# Fitting a helical minibinder to Leptonema PtsN

This site on the putative PTS IIA-like nitrogen-regulatory protein PtsN from Leptonema poses a problem of mixed chemistry. Exposed hydrophobic side chains, spread over a helix and nearby loops, lie among arginines, a lysine and several acidic residues. A binder has to cover the nonpolar surface without stranding the charges around it.

Target sequence: MNLKDIIPADRIFHYSESPADKYALLEDLMDRTLAGTAFVNKREKILEALLDRERSMSTGIGSGIAIPHCSTQHIEGMLASIAILNEKLPFEAVDDRPVGIVVLLLLSRNDFDRHIKTLAAIARAFNQENLRDAVAATTTADEVVALFEKLG

Starting binder, 92 residues: GDDDDEDDEELAEDLEFLLKWLARAVRKLARSKDDEGMEQRAENAQQRLAQYQQAFSEIADKMDEDTRERIASLISYIQKILKEIEKRIKSQ

Co-folded model of the target and the binder:
Amino acid sequence: MNLKDIIPADRIFHYSESPADKYALLEDLMDRTLAGTAFVNKREKILEALLDRERSMSTGIGSGIAIPHCSTQHIEGMLASIAILNEKLPFEAVDDRPVGIVVLLLLSRNDFDRHIKTLAAIARAFNQENLRDAVAATTTADEVVALFEKLG
Amino acid sequence: GDDDDEDDEELAEDLEFLLKWLARAVRKLARSKDDEGMEQRAENAQQRLAQYQQAFSEIADKMDEDTRERIASLISYIQKILKEIEKRIKSQ
Repeated sequence: MNLKDIIPADRIFHYSESPADKYALLEDLMDRTLAGTAFVNKREKILEALLDRERSMSTGIGSGIAIPHCSTQHIEGMLASIAILNEKLPFEAVDDRPVGIVVLLLLSRNDFDRHIKTLAAIARAFNQENLRDAVAATTTADEVVALFEKLG
Repeated sequence: GDDDDEDDEELAEDLEFLLKWLARAVRKLARSKDDEGMEQRAENAQQRLAQYQQAFSEIADKMDEDTRERIASLISYIQKILKEIEKRIKSQ
């Protein structure tokens, strides 16, 4: 599984200024991710599922990375996006460090194996310090796509 | 060559990684001095662990012994911490 196949260029967002907190970020990032899709009609239900998941247990996995995600009947297949933050945000991460790279993952309910595989692939890729540093240094979506292509 | 065993090995590695993440999250929860919301967060962690246990049980016989033992140990570790959290909540 290659990150370029999961996160297309039009779902890579650089934030010069971060929203007020992680919940405001998740709402904004989700709206950008849903834009232009049919799933926008279910926005409130998808947002509720996403925020409920984050409230249940932080998705900050450490080293400045968070992977907010949810499984919902209101998504078909999978949608993924990435926010790269100039200003890191508190995320209640497992290592108590602020987060600068946020990978959003919206999945259909009842595809548990795909959920495990996708979440683990993202987490494993960003466990690599060189990738984290290179992504954090980018200023354009094309630079991020080029980095993901080198992985593949 | 592509084998069916390759999918089982990838799932085992994926489960181990996700369980390590869950273990770190549960340790952080146990360290919290704020009991507000702790019961619900522990219940959510327990439900997440049950999902991983189910996935593990489906492929346990197909993975090598070292990997199986590491995963089983991670599961036991998380269960122990969750039980300690439960006792703390009930002693309130």

Every structure and every effect described here comes from computational prediction, not measurement.

The binder's first helix makes most of the starting interface. Its Leu11, Phe17 and Leu18 lie along the target helix bearing Ile116, Ala120 and Ala123, while its Trp21, Ala25 and Lys28 reach the target loops around Met57, Ile61 and Val94. The second helix meets target Ser56 and Phe112.

## Arg24Asn, Lys28Asn, Arg31Gln and Asn44Ser

The first design combines Arg24Asn, Lys28Asn and Arg31Gln in the first helix with Asn44Ser in the second, and ranks worse than the start. Originally, the three basic residues share the work of covering target Ala93 and Val94 and pairing with Asp96, while binder Asn44 rests on target Ser56. The variant cannot be placed reliably, so lost charge pairing is only a plausible cause. The changes are dropped.

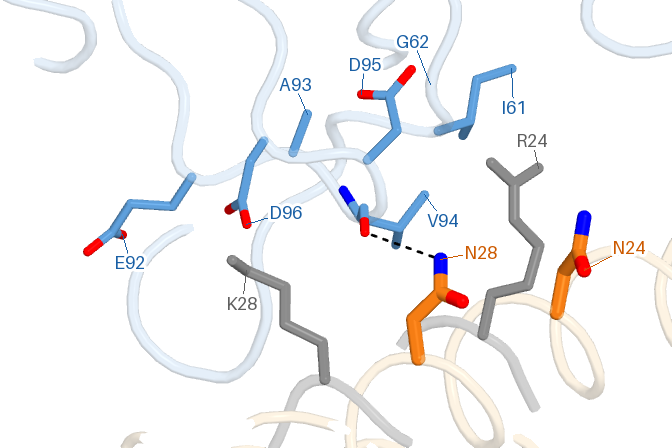
Lys28Asn and Arg24Asn near target Ala93, Val94 and Asp96, with old side chains in gray, new ones in orange and target residues in blue. Throughout, dashed lines are the polar contacts of just the one model drawn; the text goes by what most predictions agree on, which may be fewer bonds.

## Glu13Asp, Arg31Glu, Gln51Glu and Ala55Gly

Together, Glu13Asp, Arg31Glu, Gln51Glu and Ala55Gly underperform the start in silico. Reversing the charge at binder position 31 removes a salt bridge to target Asp96. On the second helix, Glu51 only grazes target Phe112, and the unchanged Tyr52 shifts from that ring to target Ile116. Either loss could matter, as could glycine's tendency to loosen a helix. The starting design stays.

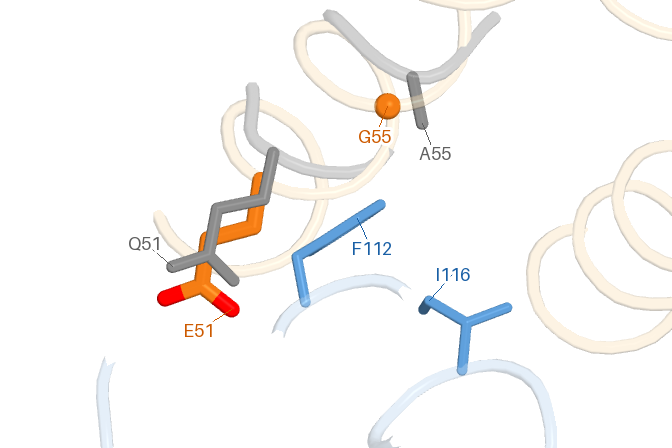
Gln51Glu and Ala55Gly beside target Phe112 and Ile116.

## Asp14Ala

Asp14Ala, in the first helix, is predicted to bind far better than the start. The aspartate lies against target Ala120 and forms a salt bridge with Arg124, whereas the alanine touches target Ile116. Binder Glu10, Leu11 and Phe17 also gain contacts with target Lys117, Asp113 and Ala120, respectively.

A likely reading is that stripping water from a carboxylate here costs more than the salt bridge repays, and that a small nonpolar group lets the helices settle together. This becomes the best design so far.

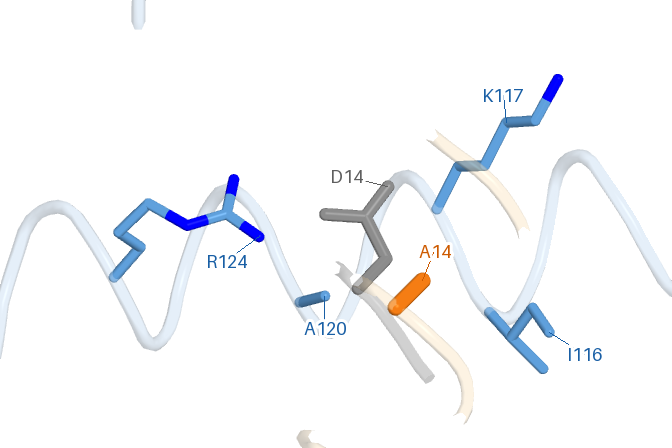
Asp14Ala among target Ile116, Lys117, Ala120 and Arg124.

## Glu13Asp

Made alone on the Ala14 design, Glu13Asp leaves the ranking about the same and is not kept. Both acids only brush target Arg124 from the first helix, so shortening the side chain has little to disturb.

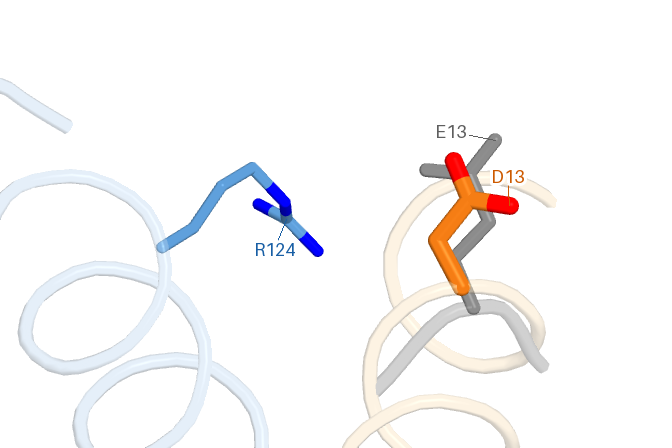
Glu13Asp next to target Arg124.

## Asn44Phe

With Asn44Phe in the second helix, the binder outperforms the best design so far in silico. Asparagine touches target Ser56 and hydrogen-bonds to its backbone. Phenylalanine gives up that bond but spreads across target Arg53, Ser56 and Met57, probably because a broad ring suits methionine and the hydrocarbon stem of arginine. Elsewhere, binder Asp7 gains a backbone hydrogen bond to target Lys117, and binder Ala14 leaves target Ile116. Phe44 is carried forward with Ala14.

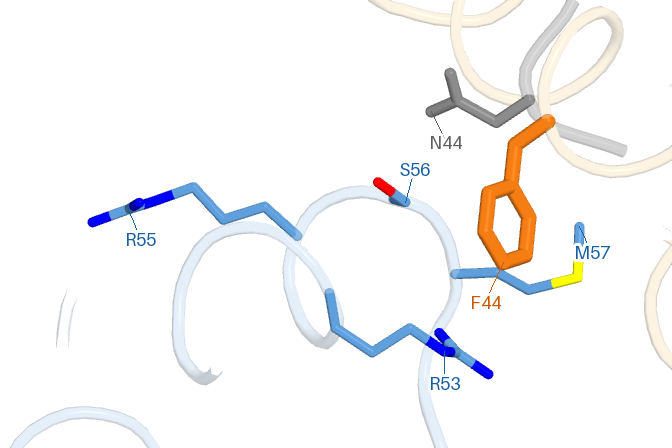
Asn44Phe facing target Arg53, Ser56 and Met57.

## Arg41Lys

Arg41Lys ranks level with the best design so far and is set aside. This second-helix arginine only skims target Arg55, Ser56, Met57 and Glu92. Lysine keeps the charge and the light contact with all but Glu92.

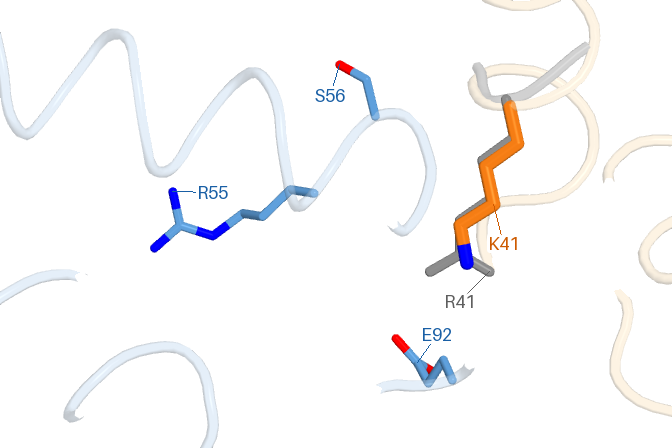
Arg41Lys near target Arg55, Ser56 and Glu92.

## Phe56Tyr

Predicted binding is essentially unchanged by Phe56Tyr in the binder's second helix. Neither ring makes a lasting contact with the target, leaving the added hydroxyl no evident partner there. Phenylalanine stays.

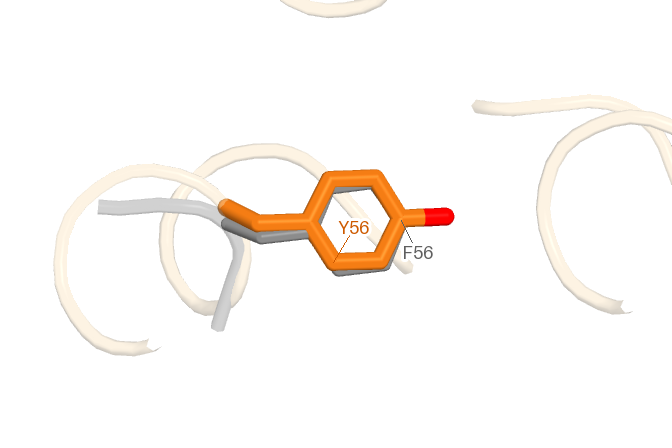
Phe56Tyr, with no target residue close enough to be drawn.

## Arg24Tyr

Arg24Tyr, in the first helix, ranks worse and is discarded. Both side chains lie against target Val94, so the local contacts do not explain the decline. The distant backbone hydrogen bond from binder Asp7 to target Lys117 disappears, though that need not be the cause.

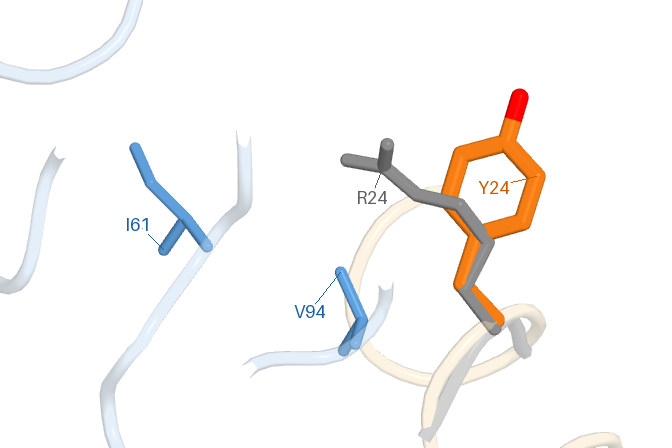
Arg24Tyr beside target Ile61 and Val94.

## Glu13Ser, Ala14Ile, Phe44Tyr and Ala45Glu

A design carrying Glu13Ser, Ala14Ile, Phe44Tyr and Ala45Glu is predicted to bind far worse. In the best design so far, binder Glu13 pairs with target Arg124 and binder Ala14 touches target Lys117. Binder Phe44 covers the patch around target Met57, which binder Ala45 just reaches.

The variant has no dependable placement on the target. Crowding at position 14 or new polar groups near target Met57 could be responsible, but the effects cannot be separated. None of the changes is kept.

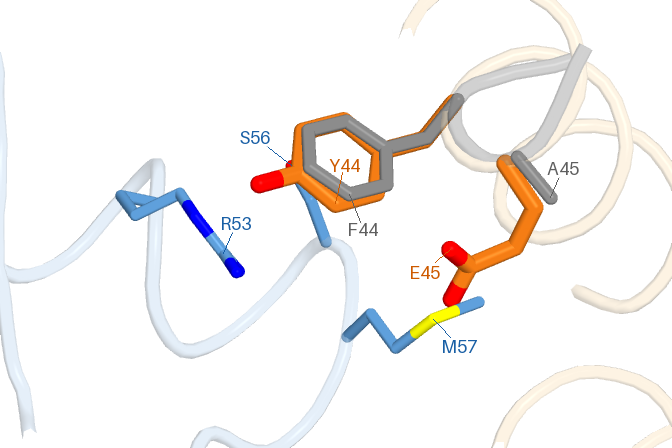
Phe44Tyr and Ala45Glu, laid onto the earlier design's pose, near target Arg53, Ser56 and Met57.

## Leu11Asn, Glu13Asp, Leu18Phe and Lys28Thr

The first-helix changes Leu11Asn, Glu13Asp, Leu18Phe and Lys28Thr together rank far worse and are rejected. Both leucines lie against target Ile116, and neither replacement does: Asn11 retains only target Lys117, while Phe18 sits on target Leu119 and Ala120. Binder Asp13 and Thr28 lose the salt bridges to target Arg124 and Asp96, respectively. Packing and charge pairing suffer all along the helix, so no single change can take the blame.

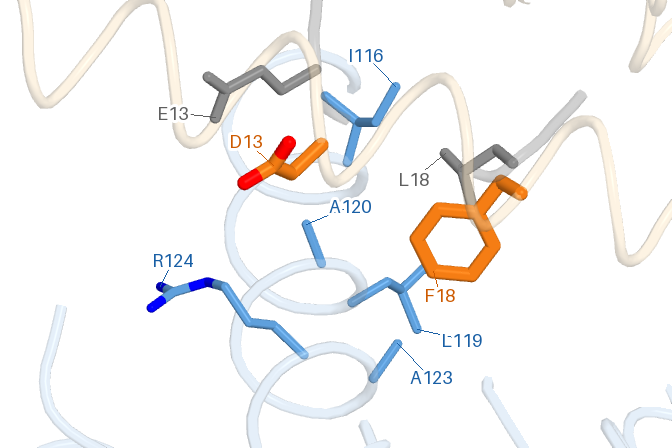
Leu18Phe and Glu13Asp along target Ile116, Leu119, Ala120 and Arg124.

## Tyr52Gln

Tyr52Gln, in the second helix, makes no clear difference to the ranking and is not adopted. Glutamine largely lets go of target Phe112, but binder Ala55 now meets that ring and binder Ala14 regains target Ile116, which may compensate. Binder Asp7 loses its hydrogen bond here too, suggesting that this bond is dispensable.

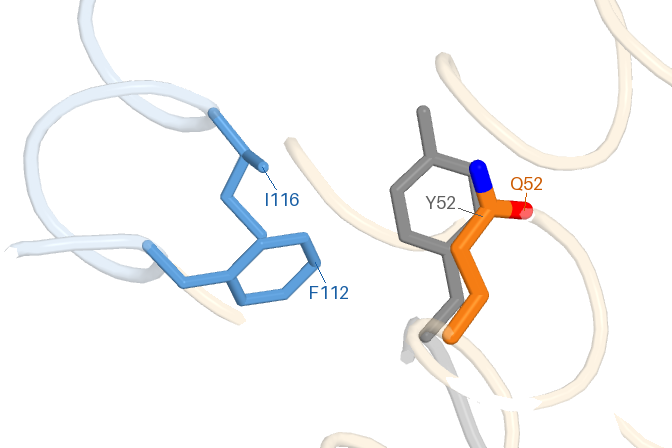
Tyr52Gln near target Phe112 and Ile116.

## Ala25Leu

In silico, Ala25Leu underperforms the best design so far. The first-helix alanine sits on target Met57, and leucine keeps that contact while adding target Val94. No lost contact accounts for the result, but the space between these loops may suit only a small side chain. Alanine stays.

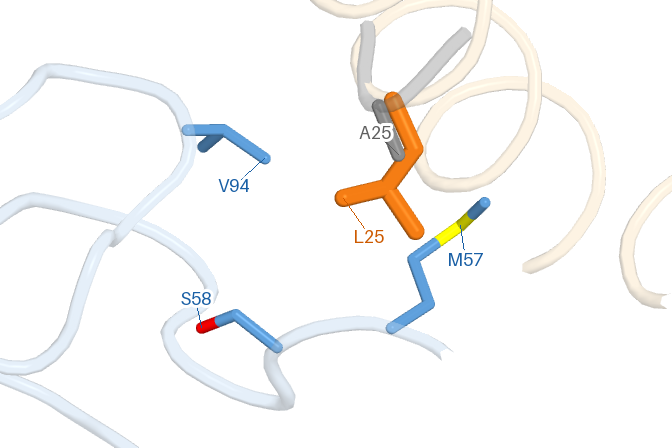
Ala25Leu with target Met57, Ser58 and Val94.

## Lys28Ile

The single change Lys28Ile is predicted to bind far worse. From the first helix, lysine lays its stem on target Val94, hydrogen-bonds to the backbone of Ala93 and forms a salt bridge with Asp96. Isoleucine preserves only the Val94 contact. With no other contacts changing, the charged tip appears to be what this acidic loop needs, and lysine is retained.

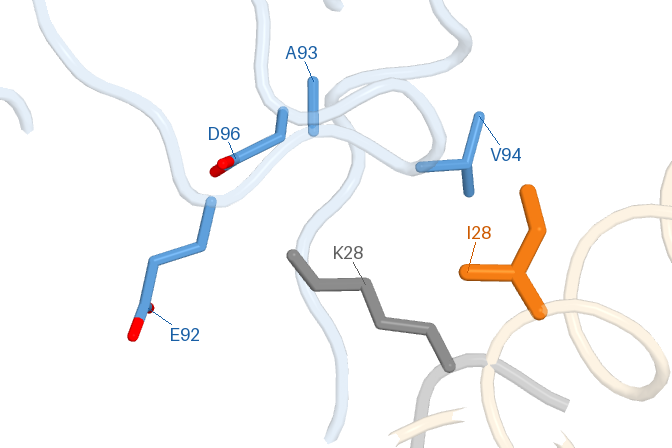
Lys28Ile at target Glu92, Ala93, Val94 and Asp96.

## Phe44Leu

Phe44Leu ranks worse than the best design so far. Leucine touches target Ser56 but loses the ring's contacts with Arg53 and Met57. Hydrophobicity alone therefore seems insufficient, and the reach and flat face of phenylalanine probably matter. The ring stays.

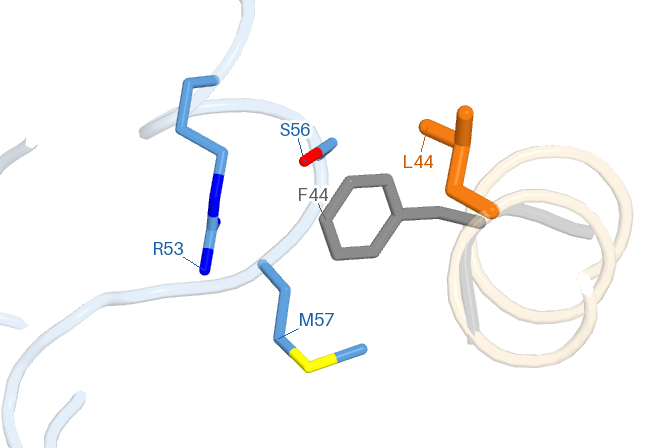
Phe44Leu opposite target Arg53, Ser56 and Met57.

## Arg24Gln, Ala25Asn, Phe44Arg and Arg48Lys

Combining Arg24Gln, Ala25Asn, Phe44Arg and Arg48Lys gives a design that underperforms by a wide margin in silico. Binder Gln24 and Asn25 still meet target Val94 and Met57, respectively, though asparagine brings a larger, polar group against the methionine. Binder Arg44 holds only target Ser56, and binder Lys48 keeps a positive charge near target Arg53. Losing the ring probably contributes, as with Phe44Leu, but its share is unknown. All four changes are dropped.

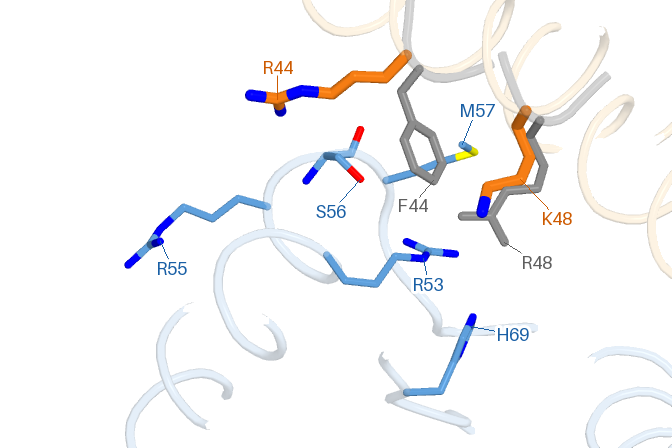
Phe44Arg and Arg48Lys near target Arg53, Ser56, Met57 and His69.

## Phe17Val, Asp35Phe, Arg48Gln and Gln51Arg

Combining Phe17Val, Asp35Phe, Arg48Gln and Gln51Arg gives a design that ranks better. In the first helix, Val17 keeps target Ala120 but gives up Ala123 and Arg124. Binder position 35, in a loop, has no stable target contact before or after. In the second helix, Gln48 removes the like charge beside target Arg53, and Arg51 lies on target Phe112 as the glutamine does.

Binder Leu18 also gains target Ala120, and binder Arg24 hydrogen-bonds to the backbone of target Ile61. Reduced repulsion and a closer fit of the first helix are both plausible explanations, but neither is isolated. All four changes join the best design so far.

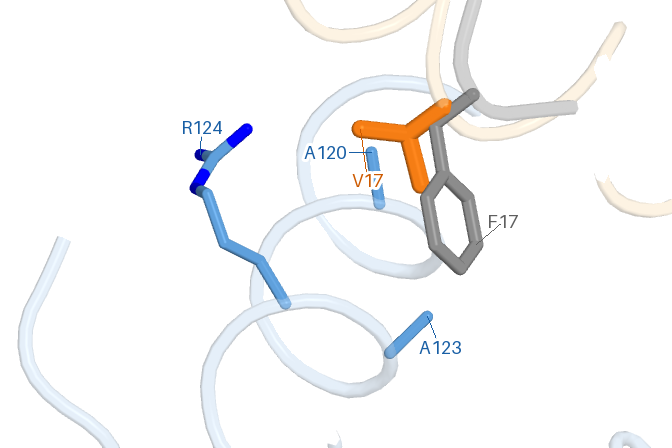
Phe17Val beside target Ala120, Ala123 and Arg124.

## Gln40Arg

Gln40Arg is predicted to bind about as well as the best design so far and is not kept. This second-helix position has no persistent contact with the target as either residue.

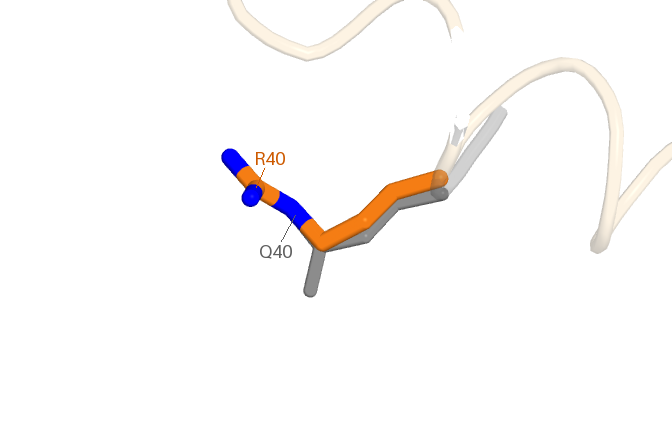
Gln40Arg, with no target residue near enough to show.

## The resulting design

The best design overall carries Asp14Ala, Phe17Val, Asp35Phe, Asn44Phe, Arg48Gln and Gln51Arg. It ranks far better than the start, and its interface is predicted with confidence.

Final sequence: GDDDDEDDEELAEALEVLLKWLARAVRKLARSKDFEGMEQRAEFAQQQLARYQQAFSEIADKMDEDTRERIASLISYIQKILKEIEKRIKSQ

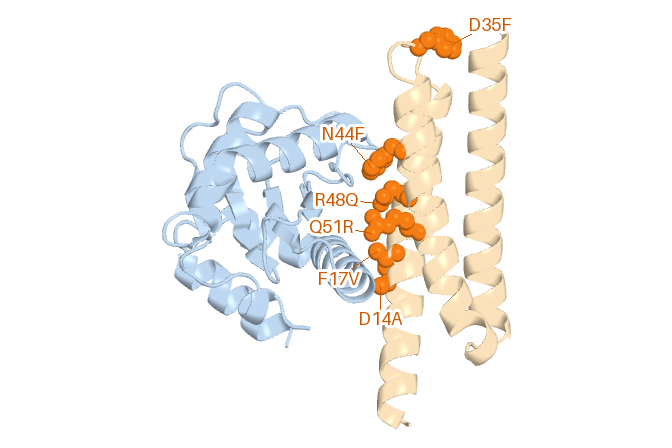
The final complex, with the target in pale blue, the binder in pale orange and side chains that differ from the start as orange spheres.

## What this target wants from a binder

The predictions favor a nonpolar helical face against target Ile116, Leu119 and Ala120, supplied here by binder Leu11, Leu15, Val17 and Leu18. Position 14 on that face does far better with a small, neutral alanine than with aspartate, even at the cost of a salt bridge. Farther along, binder Trp21 covers target Thr59 and Ile61, although no alternative is tested.

At the target's loops, the predictions favor binder Arg24, a small Ala25 against target Met57, and especially Lys28, whose tip reaches target Ala93 and Asp96. On the second helix they favor Phe44 across target Arg53, Ser56 and Met57. Binder positions 51, 52 and 55 share target Phe112, with some latitude at 52. A neutral residue at 48 may help, but that evidence comes only from a combined change.

The changes to avoid, by the same predictions, are restoring the acid at binder position 14, putting tyrosine at 24, enlarging 25, removing the charge at 28 and giving up the ring at 44. The single changes tried at the margins, at positions 13, 40, 41 and 56, offer no predicted gain.